# Interface mutations in a minibinder against a peptidyl-prolyl cis-trans isomerase

The surface covered by the binder comprised two regions of the target, a peptidyl-prolyl cis-trans isomerase. One was a hydrophobic patch built around aromatic side chains, and the other was a stretch of strand and loop that offered backbone groups for hydrogen bonding. The binder was a 72-residue design with an N-terminal loop and two helices. All structures and effects described here were predicted by a structural model and, although plausible, have not been verified by measurement.

Target sequence: MFATLHTTAGDIRIELYPNHAPTTVANFVGLAKGTKEWTDPATGAKRTDSLYAGTVFHRVIEGFMIQGGDPLGTGRGGPGYNFDDEIHPELGFSEPYLLAMANAGKRLDPVTGKVGGTNGSQFFISVAPTTWLNGKHTIFGKVADDASRAVVDAIATSPTRPGDRPVQDVVIESVEIED

Starting binder sequence: GPNYDFNMPPKQKKILRDFLSGEVAELEARIAEYEREARRLGNSGEGRNYREAIEVVKEEVRELKWIIDRAR

The two are predicted to dock like this:
């Protein structure tokens, strides 16, 4: 299973891991295809179009990662729901160019007393080993080829403003899924 | 478990410290929020849940601060 991010900086082809992170992959694919309902954080409206089309890599840190997938484009938005981490014991951040979920750590549900994950729509692609993230972020894919890794590197080294936002927006124009 | 390599290059150590410092700030804000809610809820079951969560988050903050120190 593959996803291709068609970006203004070039194409990024990603191998997805549906067997290691089935819920996360289903969420990503559903939001990419517009087959999963989401709530627009700007308007409160329910939507069934692609969440990712037209979003940006709003946070880019050279030597670390590129982050996107927020319908607000700020890092504060998501799809209107949260879900739990899918940490697979065989996966870790020992190699670069992994696709993983961004999150805000775990949060308490005061009614149940249970702590749950904060995964939504935001994701990142690493550009270096980031083993301090082990056990804290769901890994659900990897960049598939050298041409795609070069595009990720070009985004990761682009000039940024305070807050790590690229001076020139890098836009995900569409996401293509190959089963 | 923690897989921190303190022999990493200085640029990567800085990235790690900056990342963890941001996480500490988020967790400290969460503790303050949970403390306000625990006071508001008193001895209720929900108030107890918040007090238990506060102690878990404080332990995480201590661990992260120790790691930040080691990565200097």
């Amino acid at each position: 299973m593959f996803a291709t991010l068609h970006t203004t900086a070039g194409d990024i082809r990603i191998e997805l891991y549906p067997n290691h992170a089935p819920t996360t992959v289903a969420n990503f694919v559903g939001l990419a295809k517009g087959t999963k309902e989401w709530t627009d954080p700007a308007t409160g409206a329910k939507r069934t179009d692609s969440l990712y089309a037209g979003t940006v890599f709003h946070r880019v840190i050279e030597g670390f990662m590129i982050q996107g997938g927020d319908p607000l484009g700020t890092g504060r938005g998501g799809p209107g729901y949260n879900f739990d981490d899918e940490i697979h014991p065989e996966l870790g951040f020992s190699e670069p160019y992994l696709l993983a979920m961004a999150n805000a750590g775990k949060r308490l549900d005061p009614v149940t007393g249970k702590v749950g994950g904060t995964n939504g729509s935001q994701f990142f692609i690493s550009v270096a080993p980031t083993t301090w993230l082990n056990g804290k972020h769901t890994i659900f894919g990897k960049v598939a080829d050298d041409a795609s890794r070069a595009v990720v590197d070009a985004i990761a080294t682009s000039p940024t403003r305070p807050g790590d936002r690229p001076v020139q927006d890098v836009v995900i124009e569409s996401v293509e899924i190959e089963d | 478990g923690p897989n921190y390599d303190f022999n990493m290059p200085p640029k990567q150590k800085k990235i790690l410290r900056d990342f963890l410092s941001g996480e500490v700030a988020e967790l400290e804000a969460r503790i303050a929020e949970y403390e306000r809610e625990a006071r508001r809820l008193g001895n209720s079951g929900e108030g107890r849940n918040y007090r238990e969560a506060i102690e878990v988050v404080k332990e995480e903050v201590r661990e992260l601060k120790w790691i930040i120190d080691r990565a200097r």

In the starting model, binder residues Tyr4, Met8, Ile15, Leu16 and Phe19 gathered around Trp132 of the target's aromatic patch. Binder residues Arg30, Tyr34, Asn49 and Tyr50 met the strand and loop region between target Ala104 and Gly113. Each mutant was made from, and compared with, the best design at that point, termed the parent.

## The helices and the surface around target Leu108

The first mutation, W66Y, replaced a tryptophan in binder helix 2 that had no persistent contact with the target. The predicted verdict was an equivalent binder, and the parent was retained. Tyr66 likewise stayed clear of the target, which probably explained the indifference, although binder Asn49 gained a contact with target Leu108.

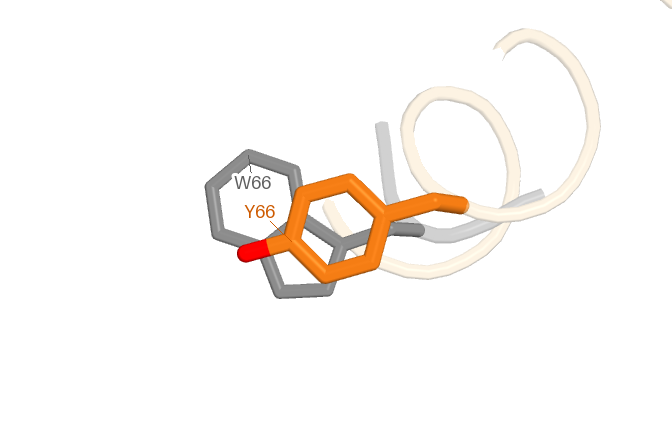
The W66Y site, with the old side chain in gray and the new in orange; target residues, blue in other close-ups, are too distant to be drawn. Here and below, any dashes link polar atoms that lie close in one sampled model; the description keeps to bonds found in a majority of the models.

Y34F and N49D together altered two binder residues that hydrogen-bonded to the target backbone. Tyr34 bonded to and lay against Leu108, while Asn49 bonded to Pro110 and touched Gly113. The predicted effect on binding was strongly detrimental, and the mutant could not be placed reliably on the target. Phenylalanine lacks the hydroxyl and aspartate the amide donor, so either loss could have been responsible.

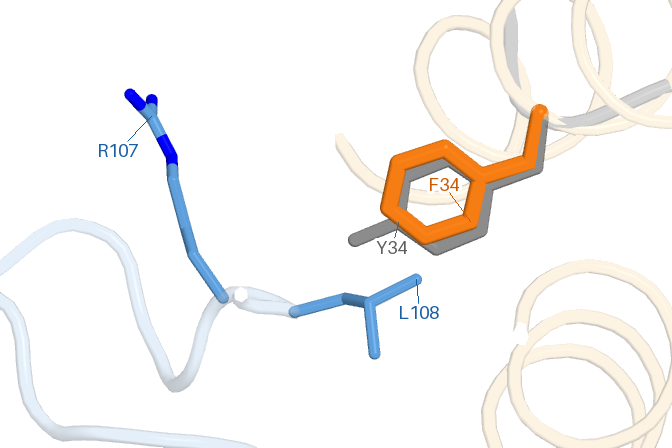
Y34F beside target Arg107 and Leu108, with the mutant laid onto the parent's pose.

Y34L changed only the tyrosine that engaged target Leu108. In the model, this variant looked like a worse binder than the parent, and its position was uncertain. Since leucine preserved hydrophobic character, the result suggested that the reach of the ring, its hydroxyl or both mattered.

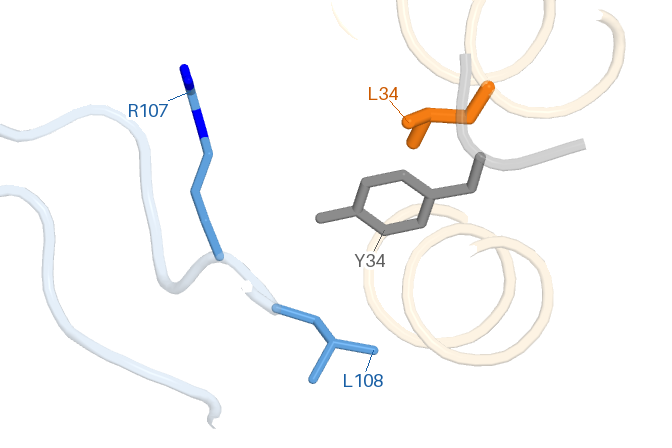
Y34L with target Arg107 and Leu108.

Y34R replaced the same tyrosine and was paired with E60P, at a helix 2 glutamate that only grazed target Lys136. The computed verdict was a severely impaired binder, with no dependable binding geometry. Arginine may have been a poor substitute for the ring, and proline may have disrupted the helix, but these effects could not be separated.

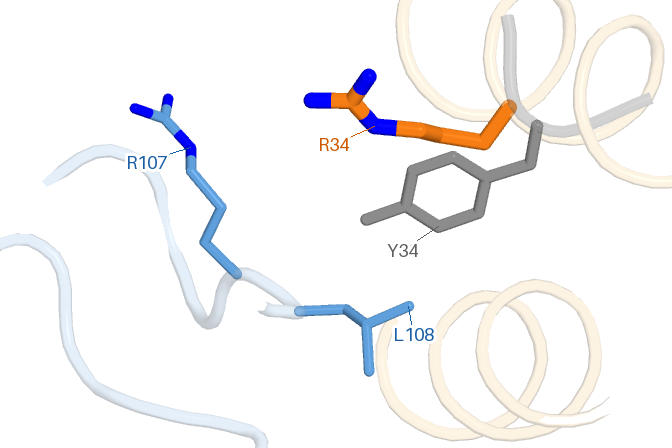
Y34R with target Arg107 and Leu108.

E46G removed a helix 2 side chain in marginal contact with target Pro110 and Val111. Its predicted effect on binding was neutral, and it was not carried forward. Gly46 made no lasting contact, implying that the glutamate had contributed little.

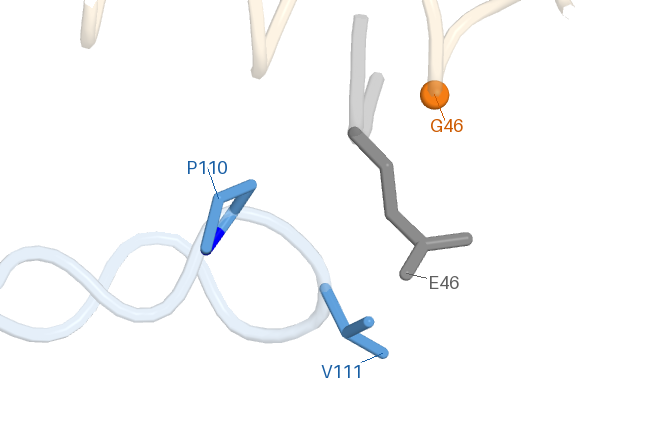
E46G near target Pro110 and Val111.

I15L and Y50I involved both regions of the site. Binder Ile15 rested on target Gly63, Phe64 and Trp132, and binder Tyr50 on target Leu108 and Pro110. The modelled variant looked like a much worse binder than the parent and had no well-defined placement. Both replacements were hydrophobic, so side-chain shape probably mattered at one or both positions.

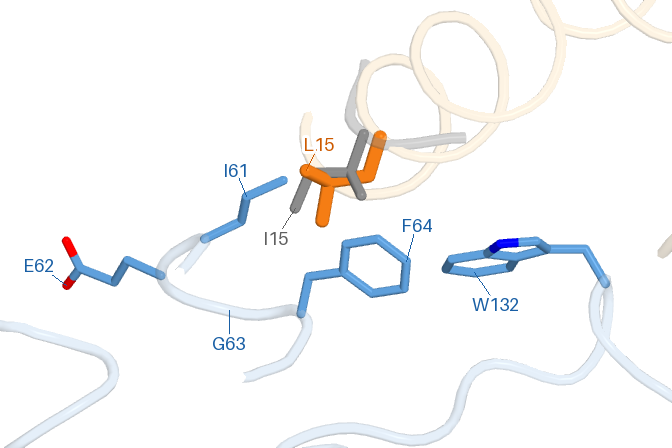
I15L among target Ile61, Glu62, Gly63, Phe64 and Trp132.

## Contacts along target Ala104 to Gly113

N49K exchanged the binder asparagine that bonded to the backbone of target Pro110 and touched Gly113. The predicted verdict was a greatly improved binder, which became the new parent. Lys49 lay against target Pro110 and Val111, where its long aliphatic stem may have suited the nonpolar side chains. Farther away, binder Pro2 gained contacts with target Trp132 and Lys136, and binder Asn3 formed a main-chain hydrogen bond with the backbone of target Thr131. Binder Arg30 lost its bond to target Ala104. Part of the benefit may therefore have come from an adjustment across the whole interface.

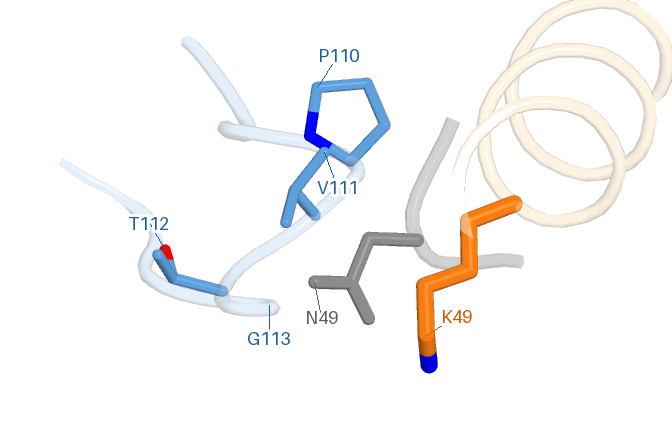
N49K with target Pro110, Val111, Thr112 and Gly113.

On this background, I15L was combined with R30V. Binder Ile15 still occupied the aromatic patch, while Arg30 bonded to the backbone of target Lys106 and lay along target Arg107. The expected effect on binding was strongly detrimental, and no reliable complex emerged. Valine could not have supplied the arginine's hydrogen bond, but I15L had also appeared in an earlier unfavorable pair, so the blame remained unassigned.

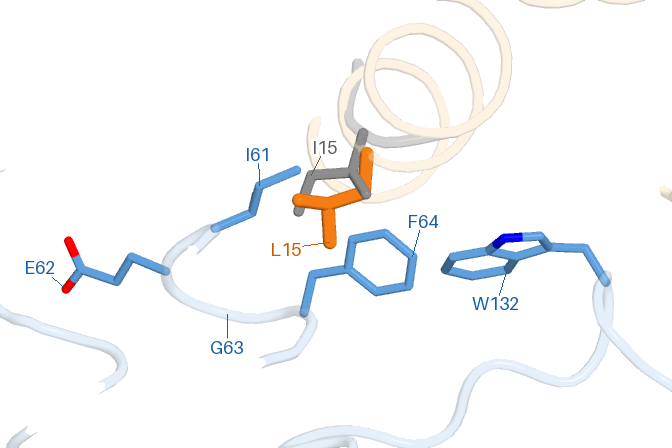
I15L facing target Gly63, Phe64, Trp132 and neighboring residues.

R30E reversed the charge of that same binder arginine, which sat close to the positive charge of target Arg107. In the prediction, the variant looked like a far worse binder than the parent and could not be positioned with confidence. Charge complementarity alone would have favored glutamate. The arginine's length and its ability to donate hydrogen bonds to backbone carbonyls probably outweighed any repulsion.

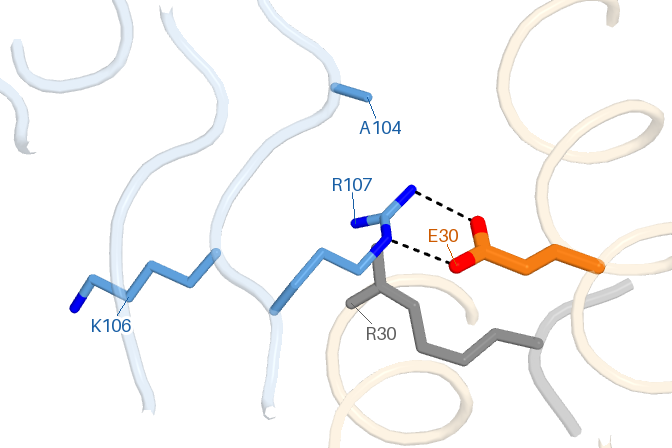
R30E with target Ala104, Lys106 and Arg107.

K49V put a short, branched side chain in place of the binder lysine lying on target Pro110 and Val111. The computed verdict was a greatly impaired binder. Val49 contacted target Leu108 instead, as did binder Ala53, and Arg30 regained its bond to target Ala104. However, binder Asn3 lost its backbone pairing with target Thr131 and Trp132. Hydrophobicity was apparently insufficient at position 49 without the reach of lysine.

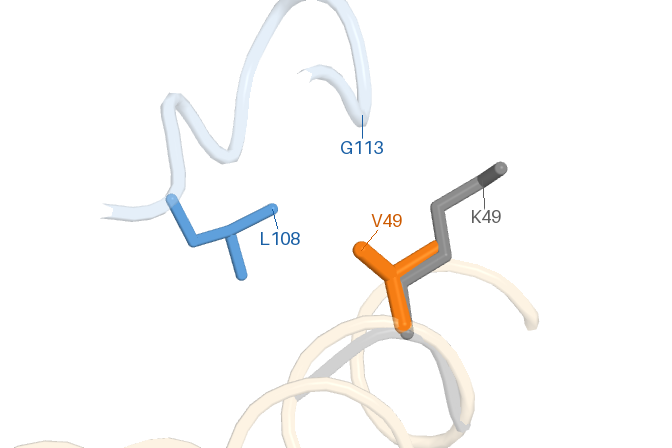
K49V with target Leu108 and Gly113, the parent laid onto the mutant's pose.

## The N-terminal loop and helix 1

P2Q and N3S altered the binder's N-terminal loop, where Pro2 touched target Trp132 and Lys136, and Asn3 paired with the backbone of target Thr131 and Trp132. Their predicted effect on binding was strongly detrimental. Gln2 kept the Lys136 contact and bonded to the backbone of target Asn134, but Ser3 had no stable partner. Because serine could in principle make the same main-chain bonds, one or both original residues probably helped to shape the loop.

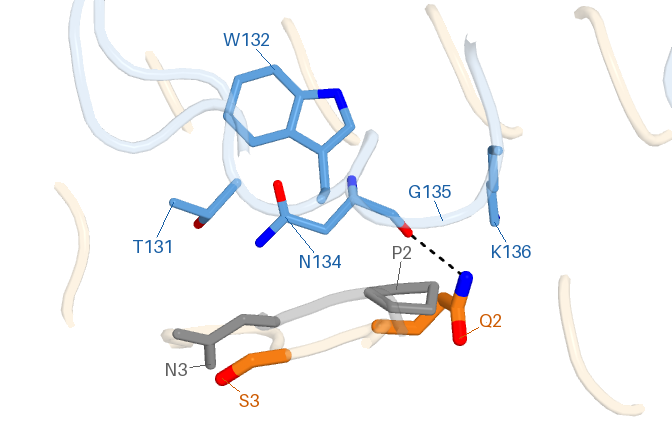
P2Q and N3S with target Thr131, Trp132, Asn134, Gly135 and Lys136.

Y34M replaced the binder tyrosine that, in this parent, bonded to the backbone of target Leu108 and leaned on Pro110. The modelled variant looked like a much worse binder than the parent, and its placement was unresolved. Methionine, like leucine, offered nonpolar bulk without a rigid ring or a hydroxyl, which may explain why neither could substitute.

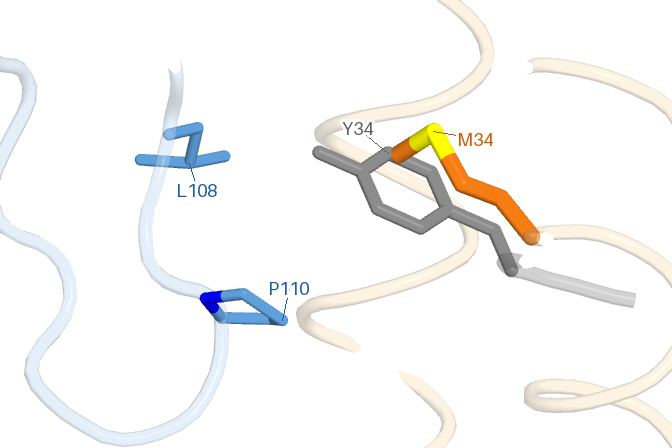
Y34M with target Leu108 and Pro110.

I15F enlarged the binder residue seated on target Gly63, Phe64 and Trp132. The predicted verdict was an impaired binder. Phe15 contacted target Ile61 and Phe64, and the binder shifted. Its Pro2 contacts and the backbone pairing of Asn3 with target Thr131 were lost, while Asn3 bonded to target Asn134, and binder Tyr4 and Asp5 engaged Thr131. The ring may have been too large for the space that isoleucine had filled.

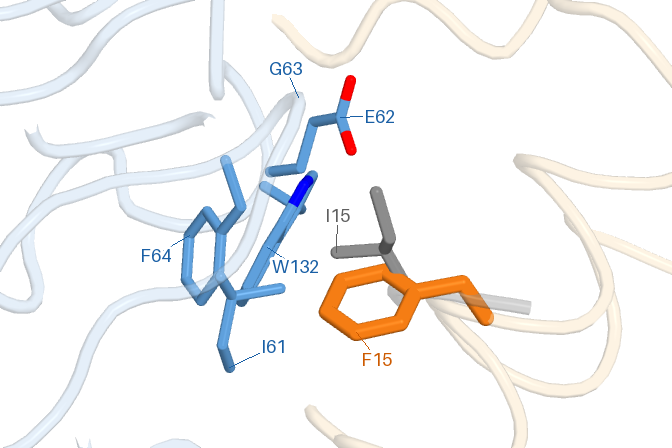
I15F among target Ile61, Glu62, Gly63, Phe64 and Trp132.

E26K, at a binder glutamate that brushed target Ala104, was combined with Y34L, at the tyrosine engaging target Leu108 and Pro110. The computed effect on binding was strongly detrimental. Lys26 only skimmed target Asn103 and Ala104, and Leu34 kept the Pro110 contact without the hydrogen bond. Binder Arg30 now bonded to the Leu108 backbone, but Asn3 lost its pairing with target Thr131 and Trp132. The earlier single mutant made Y34L a likely contributor, while the role of E26K remained unknown.

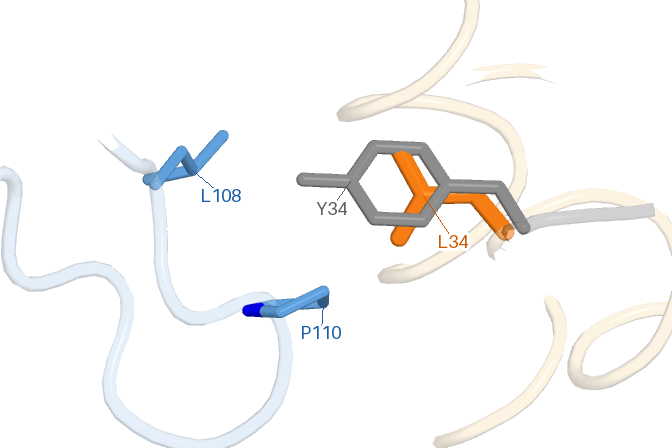
Y34L with target Leu108 and Pro110.

G1Q and A71I lay at opposite ends of the binder, where Gly1 lightly touched target Asn134 and Ala71 had no regular partner. In the model, this variant looked like a far worse binder than the parent. Neither new side chain settled on the target, and binder Asn3 lost its hold on target Thr131. Glycine's flexibility may have helped to seat the loop, although an indirect effect of A71I could not be excluded.

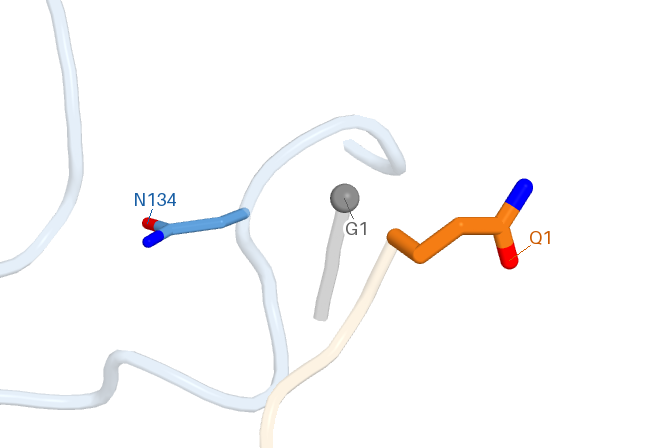
G1Q near target Asn134.

## The helix faces toward target Trp132 and Lys106

L16A and S21R both lay in binder helix 1, where Leu16 rested on target Trp132 and Ser21 made no sustained contact. The predicted verdict was a greatly improved binder, and both mutations joined N49K in the parent. Ala16 still touched Trp132, Arg21 remained unengaged, and the binder shifted. Its Asn3 bonded to target Asn134 and its Tyr4 met target Thr131 and Asn134, replacing the Pro2 contacts and the pairing of Asn3 with Thr131.

A smaller residue at position 16 may have let the helix settle closer to Trp132, but neither mutation was tested alone. A similar loop rearrangement had accompanied I15F, so those new contacts did not by themselves explain the gain.

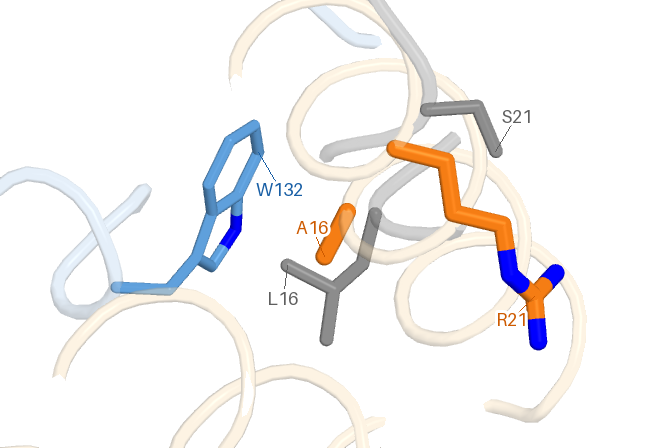
L16A and S21R with target Trp132.

A16P replaced the binder alanine on target Trp132, and E60D shortened a binder glutamate that now lay against target Gly105 and Lys106 and bonded to the latter's backbone. The predicted effect on binding was strongly detrimental, and the parent was kept. Pro16 contacted target Phe64 and Trp132, whereas Asp60 scarcely reached target Lys106 and Lys136. The binder moved again, bringing its Ile15 and Ile67 onto Trp132, but Asn3 lost its bond to target Asn134 and Tyr4 left target Thr131 and Trp132. Helix distortion by proline and the shorter reach of aspartate were both plausible causes.

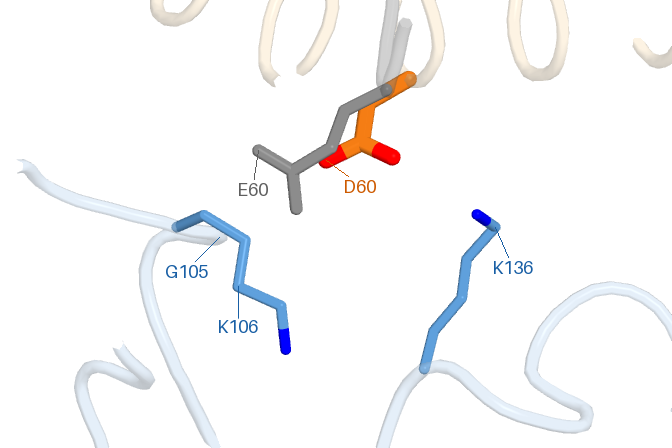
E60D with target Gly105, Lys106 and Lys136.

## The interface as a whole

The best design carried L16A, S21R and N49K. It was predicted to bind far better than the starting design, and its interface was modelled with confidence.

Final binder sequence: GPNYDFNMPPKQKKIARDFLRGEVAELEARIAEYEREARRLGNSGEGRKYREAIEVVKEEVRELKWIIDRAR

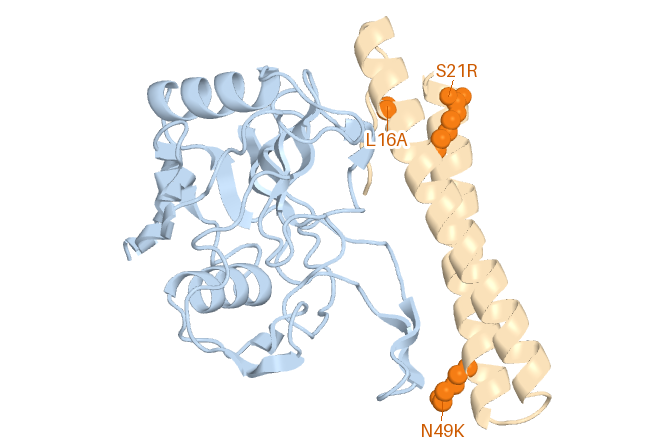
The final complex, with the target in pale blue, the binder in pale orange and the side chains changed by L16A, S21R and N49K as orange spheres.

At the aromatic patch, the predictions favored closely fitted hydrophobic side chains. Binder Ile15 covered target Gly63 and Phe64, binder Phe19 spanned target Arg59, Phe64, Trp132 and Leu133, and binder Tyr4, Met8, Ala16 and Leu20 surrounded Trp132. The small residue at position 16 was supported only in combination with Arg21. Nearby, binder Glu63 formed a salt bridge with target Lys136, although this position, like Phe19, was never varied.

Along the strand and loop region, the predictions favored long side chains that could hydrogen-bond to the target backbone: binder Arg30 to Ala104 and Lys106, binder Tyr34 to Leu108 and, less certainly, binder Glu60 to Lys106. Lysine was the preferred residue among those tried at position 49, where it finally lay against target Gly113.

The single mutants argued against a larger ring at binder position 15, an acid at 30, leucine or methionine at 34, and valine at 49. The paired mutants more tentatively discouraged proline within the helices and changes to the first three residues. Overall, the predictions favored a binder that fitted snugly around target Phe64 and Trp132 while keeping its hydrogen bonds to the target's exposed backbone.